Biochemist: The target is a tetratricopeptide repeat protein from Neisseriales.

Target sequence: MTILPSILHDQITALLDAGDRLFEKGNDTAALAKYREAEALLPTERERFEASTMVVAAIGDTLFQLAQYPLVIDTLLPALGYPDGEDNPFIHLRLGQSLLETGEEARALAHLAQAFEYGGLDVYEDEDDKYLDFLKARIDF

Starting nanobody, numbered sequentially along the chain: QLQLVESGGGLVQAGGSMRLSCAASRNIRKYVVGWHRQAPGKQRELVAKIMFLRTDYADSVKGRFTISRDNTKNTVYLQMNSLKVEDTAVYYCAAYRIGRFGEYWGQGTQVTVSS

All structures and binding outcomes here are computed, not measured.

The first candidate is Arg100→Trp in the binder's CDR3 loop. The arginine forms a salt bridge with target Asp61, hydrogen-bonds to Thr62 and the Ala58 backbone, and rests against Asp20 and Phe23. How does tryptophan compare?

Structural biologist: It ranks worse, so the starting design remains the baseline. Tryptophan lies against target Asp20, Phe23 and Glu24 but makes none of arginine's polar bonds. Aromatic bulk apparently cannot replace a positive group at this acidic site.

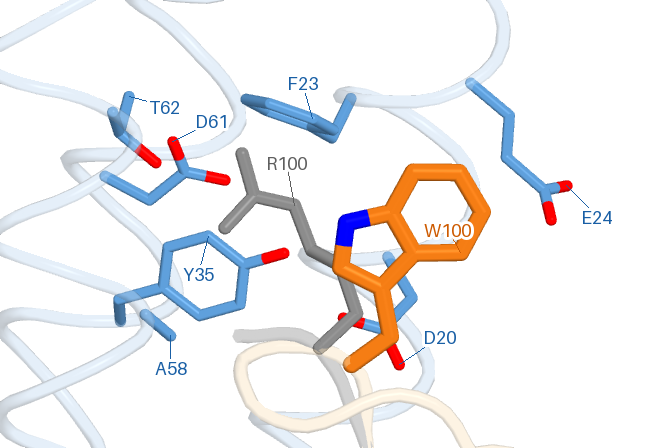
Arg100→Trp, with the old side chain gray, the new one orange, and target residues including Phe23, Asp61 and Thr62 blue. The close-ups each come from a single predicted structure, whose polar contacts are dashed; the description keeps to bonds found in a majority of the models.

Biochemist: Binder Phe101 touches target Thr13, Leu16 and Met54, while its backbone hydrogen-bonds to Asp20. What does Phe101→Val do?

Structural biologist: The swap is predicted to be tolerated, with no real gain, and the baseline stays. Valine gives up target Thr13 but keeps the other contacts, suggesting that the large ring is dispensable. Elsewhere, binder Lys49 gains a salt bridge to target Asp84, and binder Tyr104 loses its hydrogen bond to target Glu24.

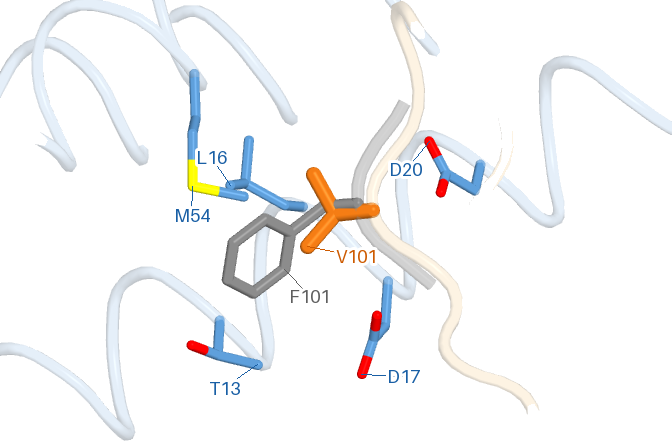
Phe101→Val beside target Thr13, Leu16, Asp20 and Met54.

Biochemist: What about Arg100→Gln with Phe101→Leu, changing the partner of target Asp61 and the ring against target Leu16 and Met54?

Structural biologist: This candidate is less likely to bind, by the model. Glutamine keeps only target Phe23, while leucine holds on to Leu16, Met54 and the backbone bond to Asp20. Losing arginine's polar bonds is a plausible cause, though this pair does not separate the swaps.

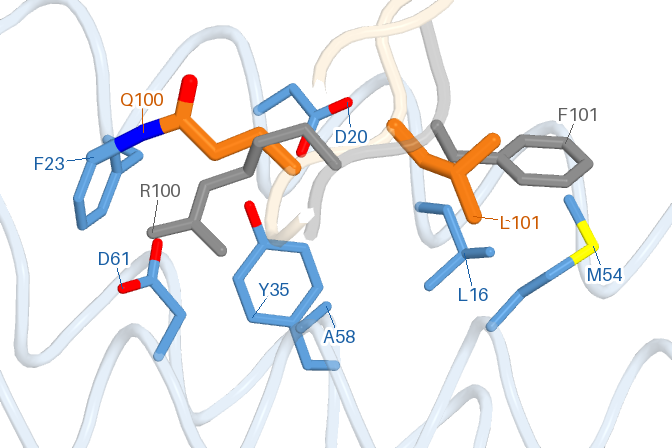
Arg100→Gln and Phe101→Leu with target Leu16, Phe23, Met54 and Asp61.

Biochemist: In CDR2, Leu53 lies against target Gly119 and Gly120. How does Leu53→Ile fare?

Structural biologist: It ranks about the same, so leucine stays. Isoleucine touches target Tyr118 and Gly119 instead. This surface seems to accept either branching pattern in a hydrophobic side chain of that size.

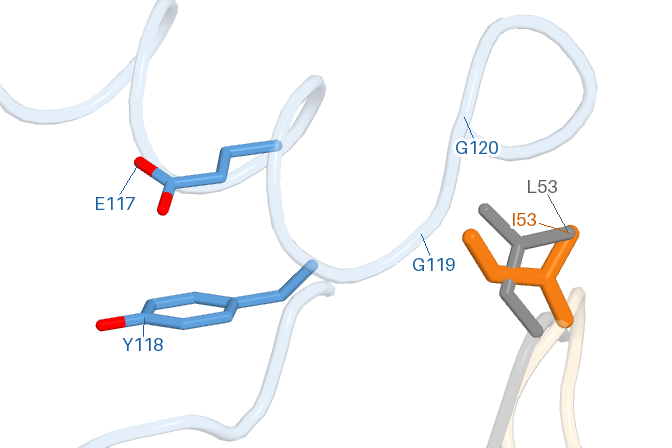
Leu53→Ile near target Tyr118, Gly119 and Gly120.

Biochemist: And Phe101→Thr, replacing the CDR3 ring that meets target Thr13, Leu16 and Met54?

Structural biologist: Predicted affinity is higher, and this becomes the baseline. Threonine retains target Leu16, Met54 and the backbone bond to Asp20, and its hydroxyl adds a hydrogen bond to that same aspartate. The salt bridge from binder Lys49 to target Asp84 appears too, but it also came with valine, which brought no gain. Since valine has nearly threonine's shape, the hydroxyl is the likely advantage.

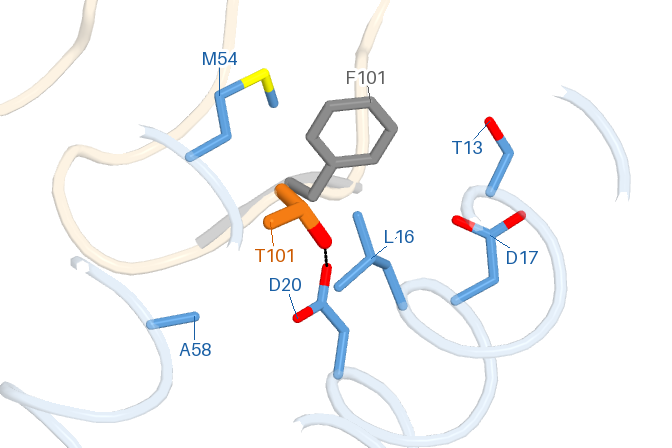
Phe101→Thr among target Thr13, Leu16, Asp20 and Met54.

Biochemist: Gly99 in CDR3 only grazes target Ala57, Ala58, Asp61 and Phe90. What happens with Gly99→Leu?

Structural biologist: It ranks far worse than the Thr101 baseline. The prediction yields no reliable placement of the binder, so there are no new contacts to read. There may be no room for a side chain so near the target helices, or the loop may need glycine's backbone freedom.

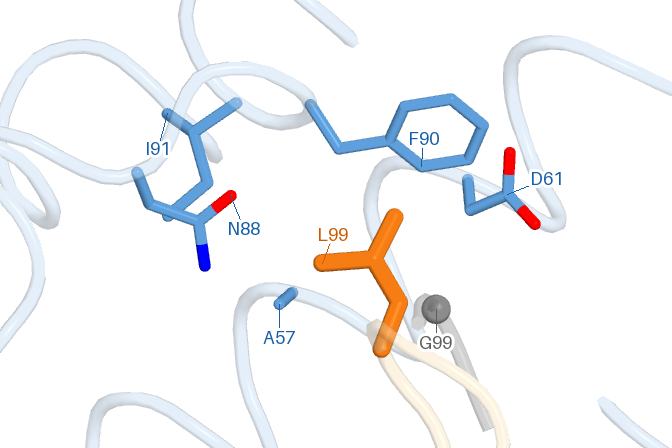
Gly99→Leu with target Ala57, Asp61 and Phe90.

Biochemist: Phe52 in CDR2 sits against target Pro89, Gly119, Asp122 and Val123. How does Phe52→Leu compare?

Structural biologist: By the score, it is inferior. Leucine reaches the same residues, although binder Arg100 loses its hydrogen bond to target Thr62. A broad, flat ring probably fills this site more completely than a smaller branched chain.

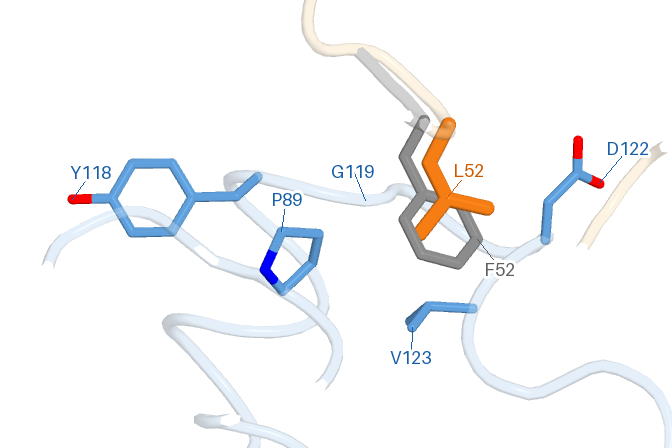
Phe52→Leu against target Pro89, Gly119, Asp122 and Val123.

Biochemist: Gly102 in CDR3 hydrogen-bonds through its backbone to target Asp20. What comes of Gly102→Leu?

Structural biologist: That swap is predicted to be damaging. Leucine keeps the bond and adds contact with target Asp20 and Arg21, but binder Asn27, Arg29 and Lys49 lose polar links to target Glu125, Asp122 and Asp84, respectively. The extra bulk may shift the binder enough to disturb distant contacts.

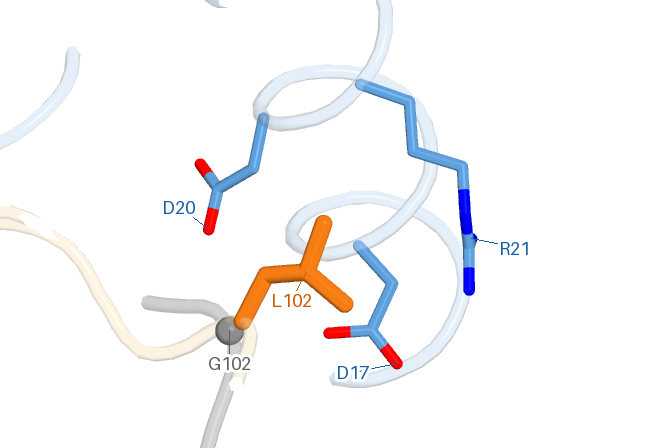
Gly102→Leu beside target Asp17, Asp20 and Arg21.

Biochemist: Suppose Phe52→His comes with Tyr96→Phe. Binder Phe52 covers the patch around target Pro89 and Val123, and Tyr96 in CDR3 touches target Met54.

Structural biologist: The model makes this candidate far less likely to bind, and it finds no convincing bound arrangement. A smaller, more polar ring may suit that largely nonpolar patch poorly, but the loss cannot be assigned to either swap alone.

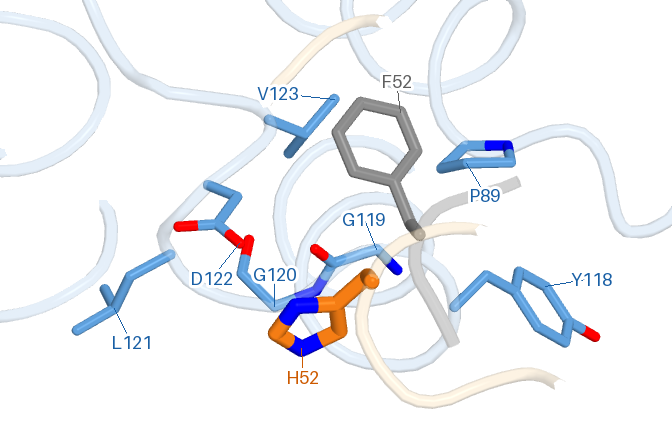
Phe52→His with target Pro89, Gly119, Asp122 and Val123.

Biochemist: In the baseline, binder Leu53 rests on target Tyr118 and Gly119. What does Leu53→Gln give?

Structural biologist: Lower predicted affinity. Glutamine keeps target Gly119 and hydrogen-bonds to the Glu117 backbone, but loses Tyr118. Given that isoleucine is tolerated, hydrophobic contact seems worth more here than a hydrogen bond that must compete with water.

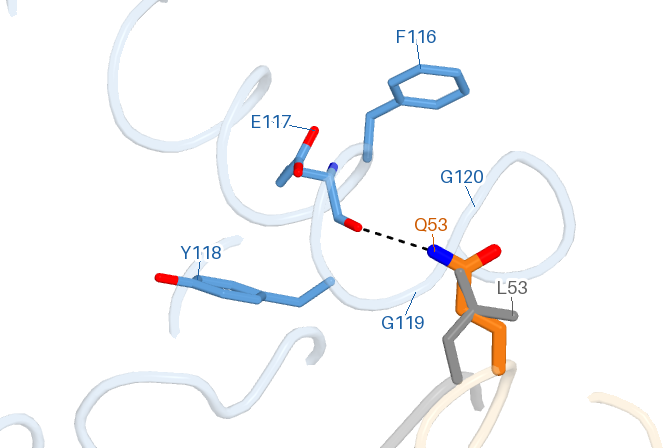
Leu53→Gln near target Glu117, Tyr118 and Gly119.

Biochemist: Binder Thr101 touches target Leu16 and Met54 and bonds to Asp20 through its backbone and hydroxyl. How does Thr101→Leu rank?

Structural biologist: Far worse. Leucine preserves the nonpolar contacts and the backbone bond, but has no hydroxyl to offer target Asp20. Neighboring binder Arg100 also loses its bond to target Thr62. This supports the idea that threonine's polar group matters more than added hydrophobic surface.

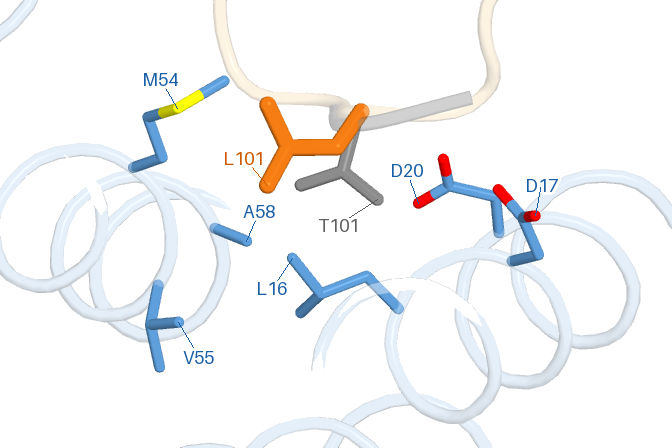
Thr101→Leu among target Leu16, Asp20 and Met54.

Biochemist: Over in CDR1, Arg29 forms salt bridges with target Asp122 and Glu125. What is the effect of Arg29→Ala?

Structural biologist: The candidate is inferior by the score. Alanine still touches target Asp122, but the salt bridges are gone. A long, positive side chain appears useful against this acidic stretch.

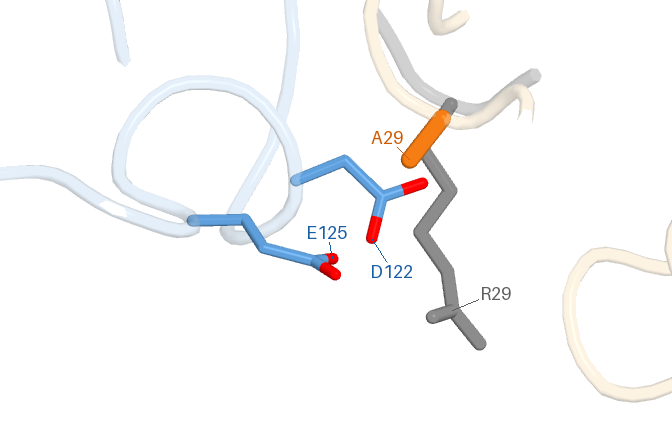
Arg29→Ala with target Asp122 and Glu125.

Biochemist: How does Arg100→Trp fare on the Thr101 baseline, where the arginine still bonds to target Ala58, Asp61 and Thr62?

Structural biologist: Predicted affinity is much lower. Tryptophan touches only target Asp20 and Glu24, and binder Thr101 loses its side-chain bond to target Asp20. The ring seems to cost its neighbor an interaction as well as removing arginine's own.

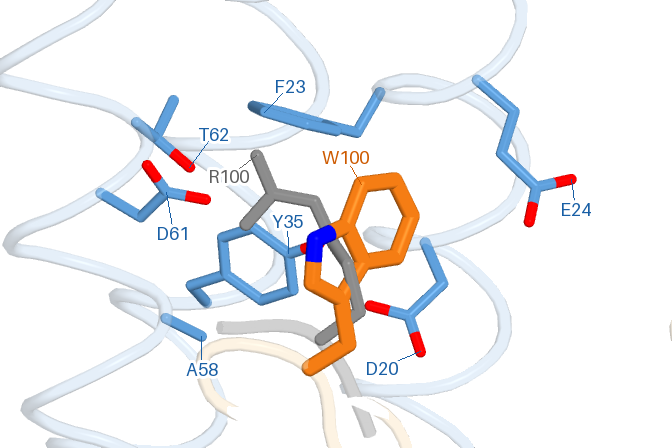
Arg100→Trp among target Asp20, Glu24, Asp61 and Thr62.

Biochemist: Binder Tyr96 leans on target Met54. What about Tyr96→Arg?

Structural biologist: It is predicted to be advantageous and joins Thr101 in the baseline. Arginine also lies against target Met54, with no new salt bridge. Binder Arg54 gains contact with target Pro89, while binder Arg100 loses contact with target Asp20. These changes do not clearly explain the gain, though extra positive charge may suit so acidic a target.

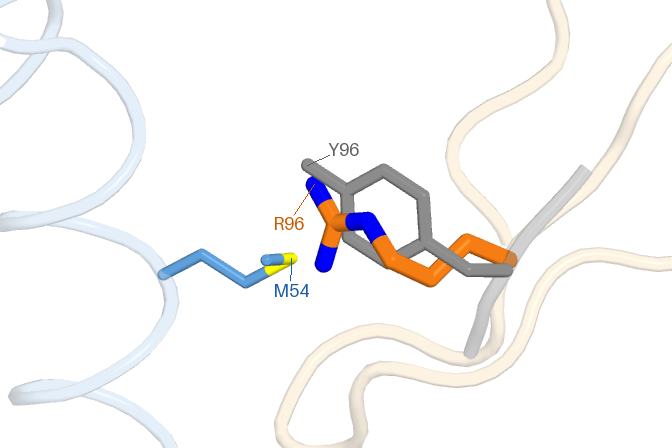
Tyr96→Arg beside target Met54.

Biochemist: Binder Arg100 now touches target Phe23 and bonds to Tyr35, Asp61 and Thr62, while binder Thr101 bonds to target Asp20. What if Arg100→Leu accompanies Thr101→Ile?

Structural biologist: Together they rank far worse. Leucine meets target Asp20, Phe23 and Glu24, and isoleucine meets Leu16, Asp17 and Met54, keeping the backbone bond to Asp20. Neither side chain can hydrogen-bond, which probably accounts for the drop, although each swap's share is unknown.

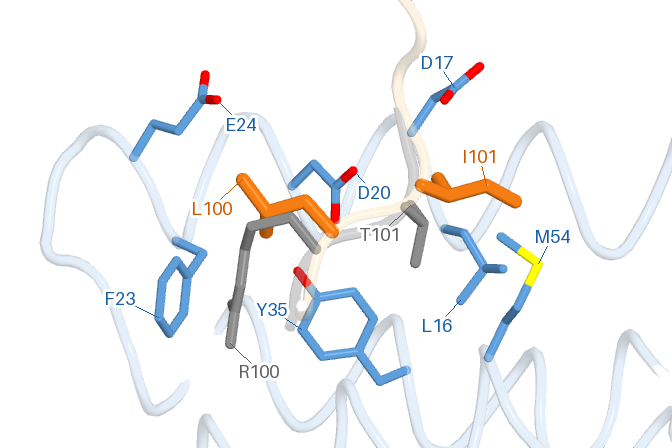
Arg100→Leu and Thr101→Ile with target Leu16, Asp20, Phe23 and Met54.

Biochemist: Arg54 in CDR2 forms a salt bridge with target Asp87 and touches Pro89 and Tyr118. Ile98 in CDR3 contacts target Phe90. How does Arg54→Lys with Ile98→Val compare?

Structural biologist: The pair is superior by the score, and both swaps enter the baseline. Lysine keeps the salt bridge but leaves target Pro89 and Tyr118, valine still meets Phe90, and binder Met51 gains contact with target Pro89. The smaller side chains may settle more easily, but the contacts offer no clear reason, and neither swap can take the credit alone.

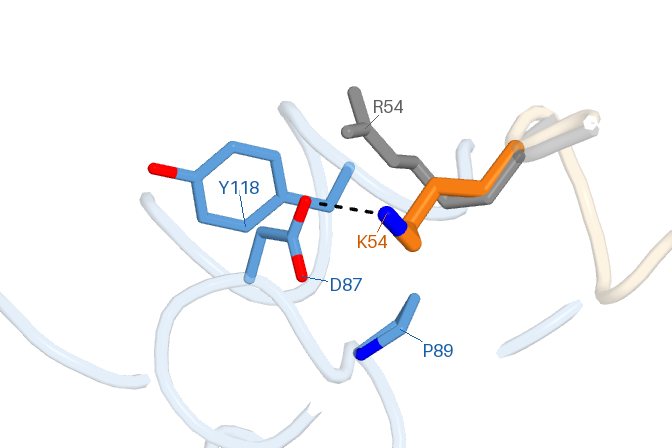
Arg54→Lys near target Asp87, Pro89 and Tyr118.

Biochemist: Binder Phe52 still covers target Pro89, Gly119, Asp122 and Val123. What does Phe52→Gln do?

Structural biologist: Binding becomes far less likely, by the model. Glutamine retains target Gly119 and Val123 but loses Pro89 and Asp122. As with leucine, the likely lesson is that this patch favors a large, nonpolar ring.

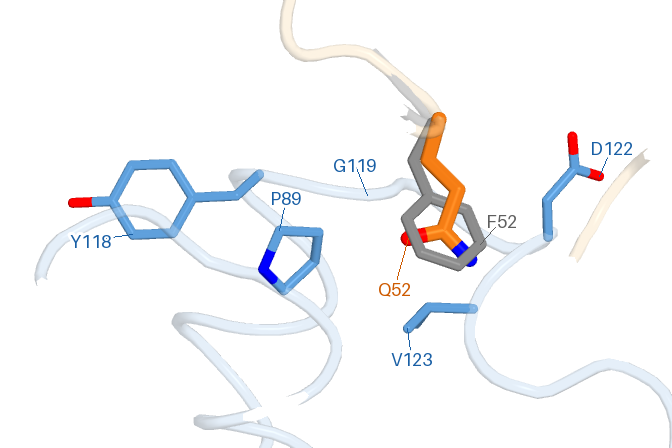
Phe52→Gln against target Pro89, Gly119, Asp122 and Val123.

Biochemist: Tyr104 in CDR3 now only brushes target Glu24. How about Tyr104→Asn?

Structural biologist: Predicted affinity is essentially unchanged, and tyrosine stays. Asparagine makes no lasting contact with the target, which suggests that this position contributes little in the baseline.

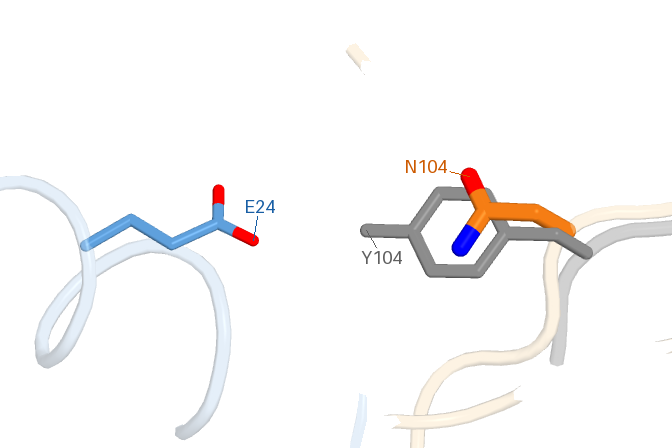
Tyr104→Asn with target Glu24.

Biochemist: Which candidate is best overall?

Structural biologist: The one carrying Arg54→Lys, Tyr96→Arg, Ile98→Val and Phe101→Thr. It ranks far better than the start, and its interface is predicted with confidence.

Its sequence: QLQLVESGGGLVQAGGSMRLSCAASRNIRKYVVGWHRQAPGKQRELVAKIMFLKTDYADSVKGRFTISRDNTKNTVYLQMNSLKVEDTAVYYCAARRVGRTGEYWGQGTQVTVSS

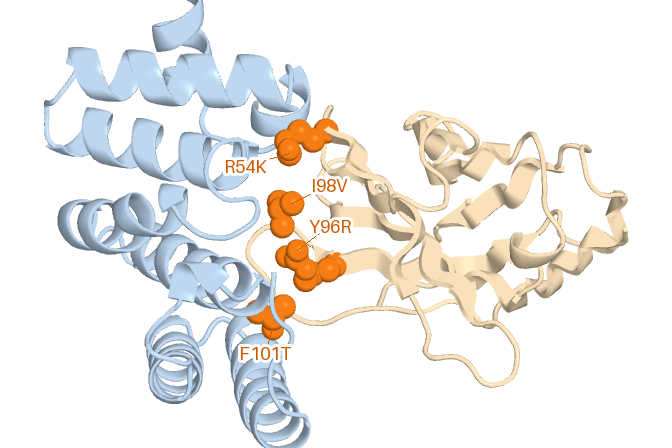
The whole final complex, with the target pale blue, the binder pale orange, and side chains that differ from the start as orange spheres.

Biochemist: So what does this target want from a binder?

Structural biologist: The predictions favor positive side chains facing its acidic surface. In CDR3, that means Arg100, bonded to target Asp61, Tyr35 and Thr62. In CDR1, Arg29 pairs with target Asp122 and Glu125. Binder Lys30, Lys49 and Lys54 meet target Glu127, Asp84 and Asp87, respectively, though no candidate isolates their contributions. Arginine is also preferred over tyrosine at binder position 96, for less certain reasons.

Among those charges, the predictions favor a close fit. Binder position 101 does best with threonine, which touches target Leu16 and Met54 while offering Asp20 a hydroxyl. In CDR2, position 52 calls for phenylalanine over target Pro89 and Val123, and position 53 for leucine or isoleucine. Binder Val98 supplies a small hydrophobic contact with target Phe90, while binder position 104 appears permissive.

The changes to avoid, by these predictions, are leucine's bulk at binder Gly99 or Gly102, neutral replacements for Arg29 or Arg100, smaller or polar replacements for Phe52, glutamine at position 53, and trading Thr101's hydroxyl for a larger hydrophobic group.